# Tuning a minibinder against a putative Se/S carrier protein

The starting design was a 93-residue minibinder that laid its first and third helices against a putative Se/S carrier protein-like domain-containing protein from Peptostreptococcaceae.

Target sequence: MDTMYFISFNSTHHSMRLDKILRDNNINIKTIPTPREVTSSCGLSIVFNIEDLEKIKQKIEEFEIDYFGIFKMEKTKDGKRIITKL

Starting binder: SPAAEEETDLALLAFALALAAFAKALDEEGDDDEEKIEKLFNKALKAQRAARKLVRANGTPEQIEQFKQIVAMMKEVVAASKYAEKLGPLIDQ

Folding the sequences together gives this model.
Amino acid sequence: MDTMYFISFNSTHHSMRLDKILRDNNINIKTIPTPREVTSSCGLSIVFNIEDLEKIKQKIEEFEIDYFGIFKMEKTKDGKRIITKL
Amino acid sequence: SPAAEEETDLALLAFALALAAFAKALDEEGDDDEEKIEKLFNKALKAQRAARKLVRANGTPEQIEQFKQIVAMMKEVVAASKYAEKLGPLIDQ
């Protein structure tokens, strides 16, 4: 797993809302604890496939989901993790 | 079945949430309240056991991978804390 895309949140409520919305719309996601490299008040993040980003953004807007940020995490060959805000 | 898959999804979400609460307590400061840290760890451990049972019984490939990733993160969190020796061995029981 060399690259991971995830959404982090300020509230557990919004992470759980988006999780259900995306699953109900047959978008493959997995909810995990927020990677420790990201400072977040919620601690839950949704991992998604980059191909689904625009669909996910549309659902966020449609349902007024409050989120902290959308990120890309890469694991380098030497084991370091690089996180970029999208 | 759809019902079994949803039950497993909810258990995985509960496991992720419990681990997140434990990790947050560690970040707020490890020498604060050992009783609070151990209570939150035990809740995460209970959630892990419940999720493991459902994932083993009827987990989809995606649910199995999600479970494995949350367990790996749990191990990383504990290993980076002052509780590594005390709490680490409990994760795989």

The binder's Ala16, Leu19, Ile70 and Met73 gathered around a hydrophobic patch on a target strand, formed by Ile32 and Pro33. Around them, acidic side chains paired with three target arginines. Every outcome here was computed from predicted structures, and nothing was measured.

## Design 1

Aspartate 9, in binder helix 1, was changed to tryptophan. It had packed against target Arg23 and formed a salt bridge with it. The result was a large predicted loss. Tryptophan found no steady partner and the binder sat differently, suggesting that a bulky ring suited this charged site poorly.

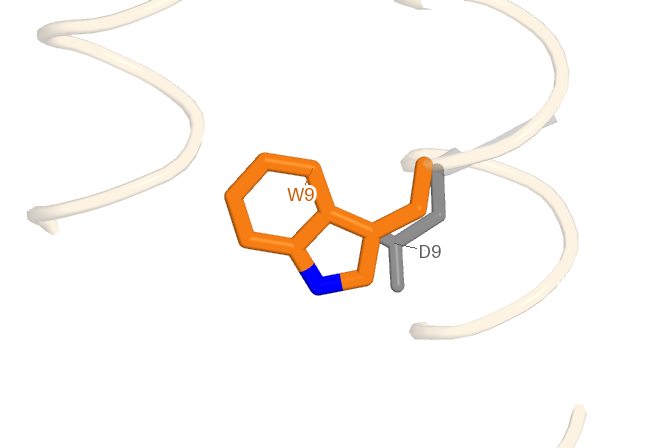
Aspartate 9 to tryptophan, with the old binder laid onto the new pose: old side chain gray, new orange, and no target residue (otherwise blue) near enough to draw. Throughout, dashed lines are the polar contacts of just the one model drawn; the text goes by what most predictions agree on, which may be fewer bonds.

## Design 2

The edit alanine 16 to glycine removed a helix 1 methyl group that had rested on target Ile32 and Pro33. Predicted affinity decreased sharply. The binder could not be placed reliably; glycine probably sacrificed both packing and helix stability.

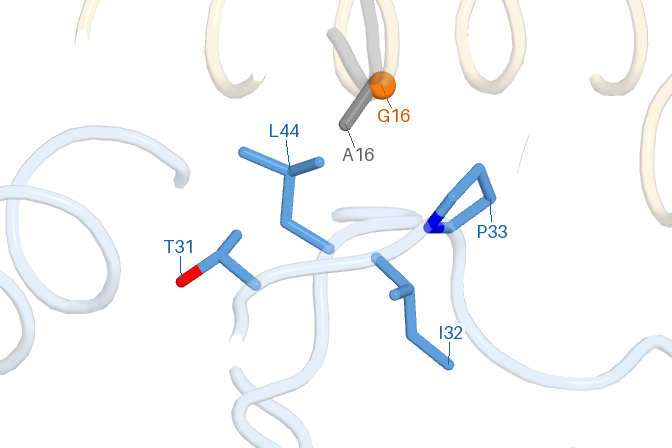
Alanine 16 to glycine, laid onto the earlier pose beside target Ile32 and Pro33.

## Design 3

Leucine 17, which lay against target Thr12 and Leu44 from helix 1, was changed to phenylalanine. This was predicted to be severely damaging. No dependable pose emerged, perhaps because the rigid ring needed more room.

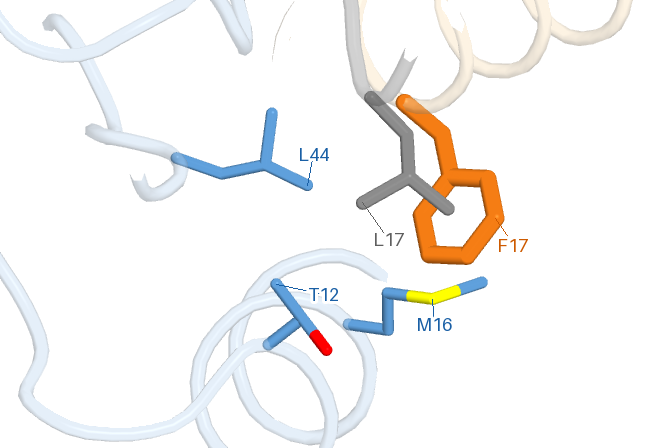
Leucine 17 to phenylalanine, with target Thr12, Met16 and Leu44.

## Design 4

Alanine 16, over target Ile32 and Pro33, was changed to histidine. The modelled interface deteriorated badly. The binder's placement became uncertain, as might happen when a polar ring enters a tight hydrophobic space.

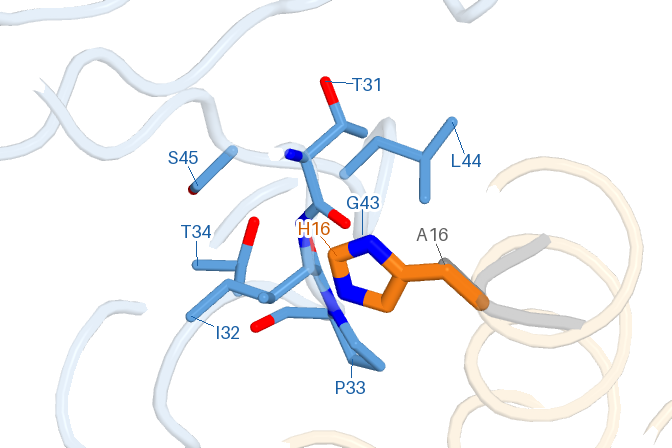
Alanine 16 to histidine, laid onto the earlier pose near target Ile32, Pro33 and Leu44.

## Design 5

In helix 3, changing glutamate 76 to aspartate shortened the salt-bridge partner of target Arg81. Predicted affinity decreased. The bridge survived, but binder Leu13 lost contact with target Met16. Keeping the bridge with a shorter side chain may have shifted the binder.

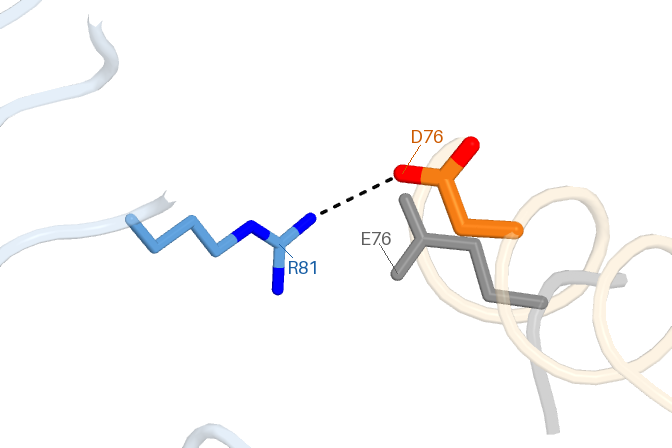
Glutamate 76 to aspartate, with target Arg81.

## Design 6

Leucine 17 was changed to tyrosine where it had touched target Thr12 and Leu44. A large predicted loss followed. As with phenylalanine, no convincing complex emerged, which pointed to aromatic bulk as the likely problem.

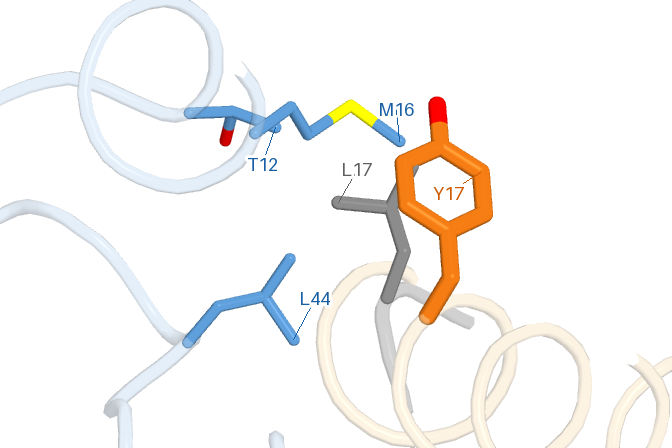
Leucine 17 to tyrosine, with target Thr12, Met16 and Leu44.

## Design 7

Changing aspartate 9 to lysine reversed the charge that had paired with target Arg23. The edit was expected to reduce affinity. Lysine formed a salt bridge with target Asp19 instead, apparently too little to repay the lost Arg23 contacts.

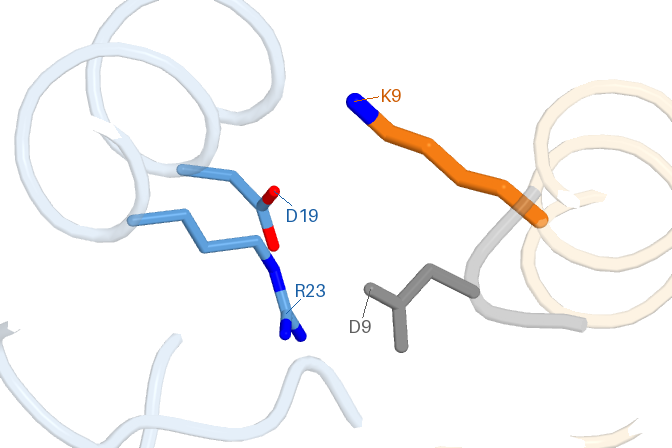
Aspartate 9 to lysine, with target Asp19 and Arg23.

## Design 8

Aspartate 9, still paired with target Arg23 in the running best, was changed to arginine. The modelled interface improved, and this design replaced the start as the running best. Arginine bridged to target Asp19 and lay against Arg23 despite their like charges, while binder Leu17 gained contact with target Met16. Since lysine had made the same bridge, the extra packing was the likelier difference.

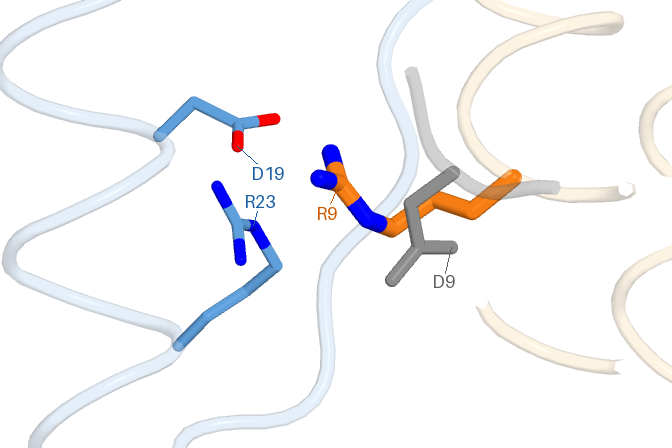
Aspartate 9 to arginine, with target Asp19 and Arg23.

## Design 9

Alanine 23 in helix 1, which only grazed target Arg36, was changed to glutamine. Predicted affinity increased, and the edit was kept. Glutamine hydrogen-bonded to the backbone of target Thr34 and rested against Arg36. Reaching this loop seemingly outweighed the loss of binder Leu17's contact with target Met16.

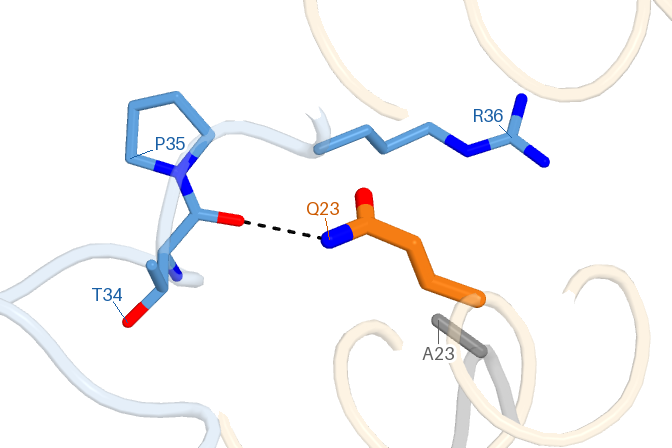
Alanine 23 to glutamine, with target Thr34, Pro35 and Arg36.

## Design 10

Alanine 16, seated on target Ile32 and Pro33, was changed to methionine. This was expected to reduce affinity greatly. Even a flexible hydrophobic side chain left the binder without a reliable pose, suggesting that space was the constraint.

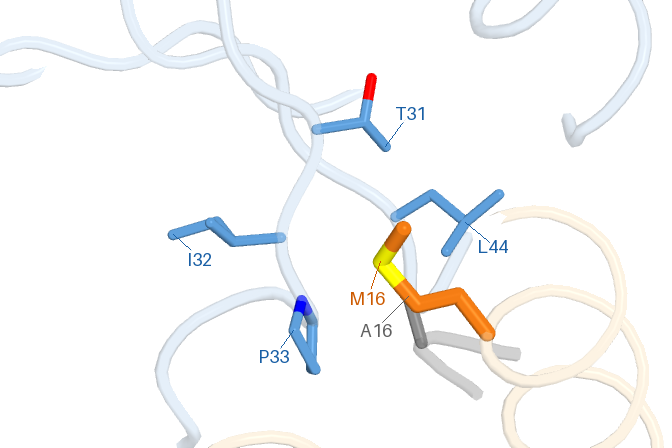
Alanine 16 to methionine, with target Thr31, Ile32, Pro33 and Leu44.

## Design 11

Methionine 73, which covered target Ile32 and Pro33 from helix 3, was changed to tryptophan. The predicted loss was large. The ring kept target Pro33 and reached Pro35 and Arg81 but left Ile32, while binder Leu13 regained a contact with target Thr31. A close fit over Ile32 may have mattered more than these additions.

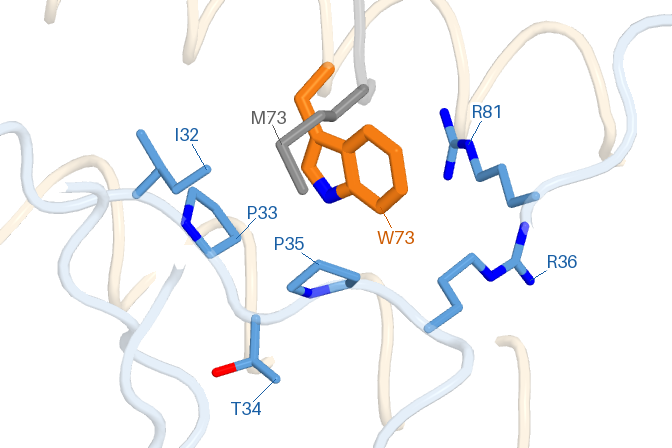
Methionine 73 to tryptophan, with target Ile32, Pro33, Pro35 and Arg81.

## Design 12

Leucine 17, by now resting only on target Leu44, was changed to serine. The edit was predicted to be tolerated, though it was not carried forward. Serine scarcely reached Leu44, so this contact apparently contributed little, even though aromatic rings had been costly here.

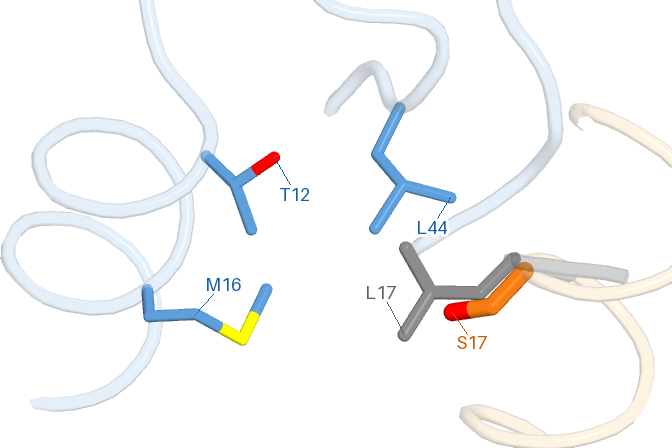
Leucine 17 to serine, with target Thr12, Met16 and Leu44.

## Design 13

Aspartate 27, the helix 1 salt-bridge partner of target Arg36, was changed to isoleucine. The modelled interface deteriorated. Isoleucine made no lasting contact, and binder Val77 also lost touch with Arg36. The acid had probably held that arginine where both helices could reach it.

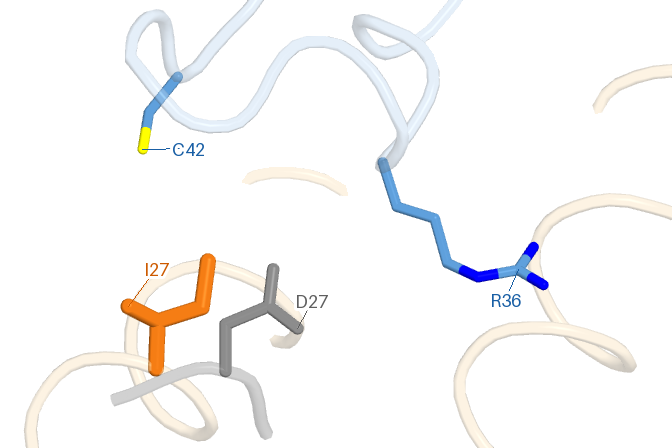
Aspartate 27 to isoleucine, with target Arg36 and Cys42.

## Design 14

Glutamate 62 in helix 3, which had no consistent target partner, was changed to asparagine. This brought a predicted gain and a new running best. Asparagine hydrogen-bonded to target Asn28 and the Ile29 backbone, and leaned on Lys30. Its short amide, which can donate hydrogen bonds as well as accept them, likely matched this loop better.

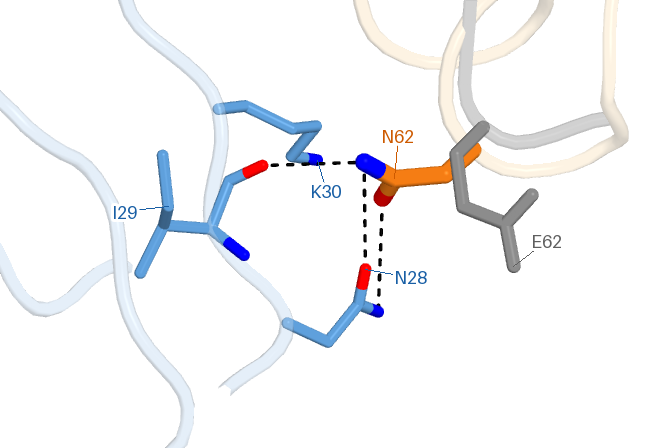
Glutamate 62 to asparagine, with target Asn28, Ile29 and Lys30.

## Design 15

Arginine 9 was changed to glutamine. In the running best it lay against target Arg23 but no longer bridged to Asp19. Predicted affinity stayed about level, and arginine was retained. Glutamine touched both target residues and hydrogen-bonded to Asp19. Binder Glu6 gained a salt bridge with target Arg23, and binder Leu13 and Leu17 met target Thr31 and Thr12, respectively. Binder Asn62, however, lost target Asn28 and Lys30, so the changes may have cancelled out.

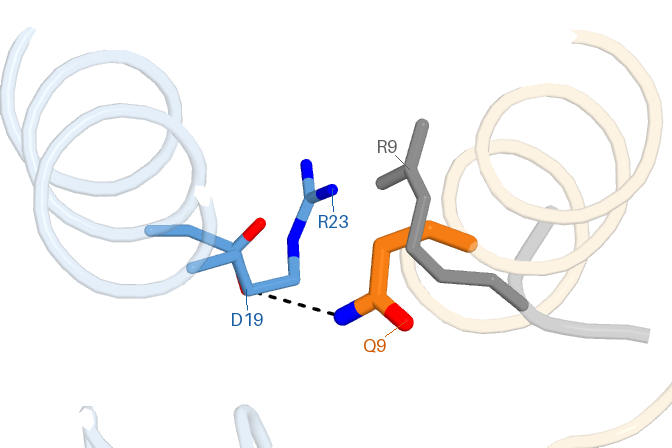
Arginine 9 to glutamine, with target Asp19 and Arg23.

## Design 16

Alanine 72 in helix 3, with no regular target contact, was changed to glutamate. The edit was predicted to be roughly neutral and was not kept. Glutamate found no partner either, which probably explained the indifference.

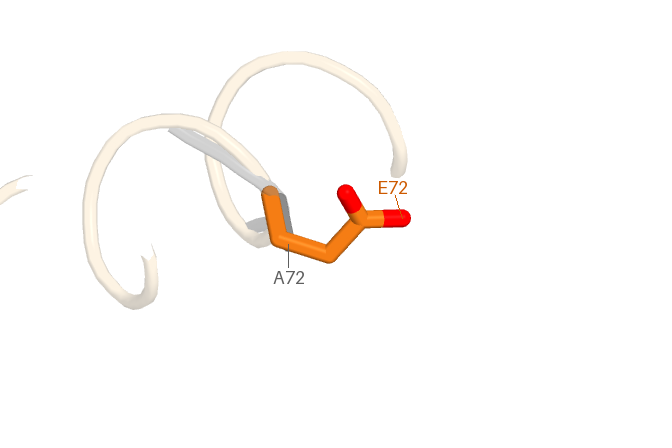
Alanine 72 to glutamate, with no target residue near enough to draw.

## The best design and what this target wants

Design 14 was the best overall, with a large predicted gain over the start. It combined aspartate 9 to arginine, alanine 23 to glutamine and glutamate 62 to asparagine, and its interface was modelled with confidence.

Final binder: SPAAEEETRLALLAFALALAAFQKALDEEGDDDEEKIEKLFNKALKAQRAARKLVRANGTPNQIEQFKQIVAMMKEVVAASKYAEKLGPLIDQ

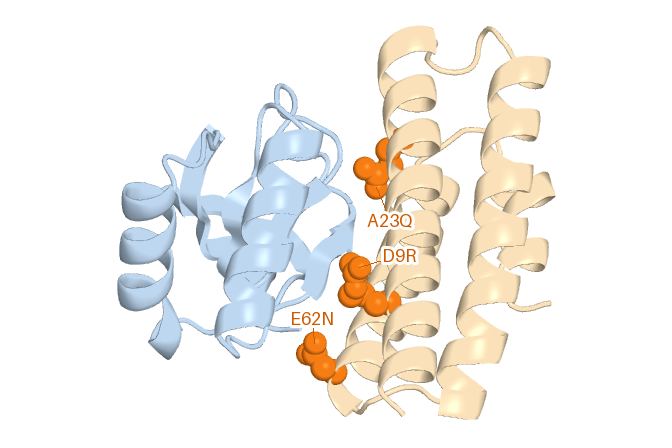
The final complex, target pale blue and binder pale orange, with side chains that differ from the start as orange spheres.

The predictions favor a snug hydrophobic center over target Ile32 and Pro33. At binder position 16 they prefer alanine to both smaller and larger replacements, and at 73 methionine to tryptophan. Binder Leu19 and Ile70 complete the patch, with Gln66 and Gln69 hydrogen-bonding alongside, although none of these was varied. Position 17 accepts leucine or serine, but aromatic rings are strongly disfavored.

Around that center, the predictions favor polar side chains of suitable reach: binder Gln23 and Asn62 to hydrogen-bond to the backbone of target loops, and binder Asp27 and Glu76 to pair with target Arg36 and Arg81. Position 9 does best with arginine or glutamine, both able to reach target Asp19 while lying against Arg23. The predictions argue against lysine or tryptophan there, a shorter acid at 76, and a hydrophobic replacement for the acid at 27.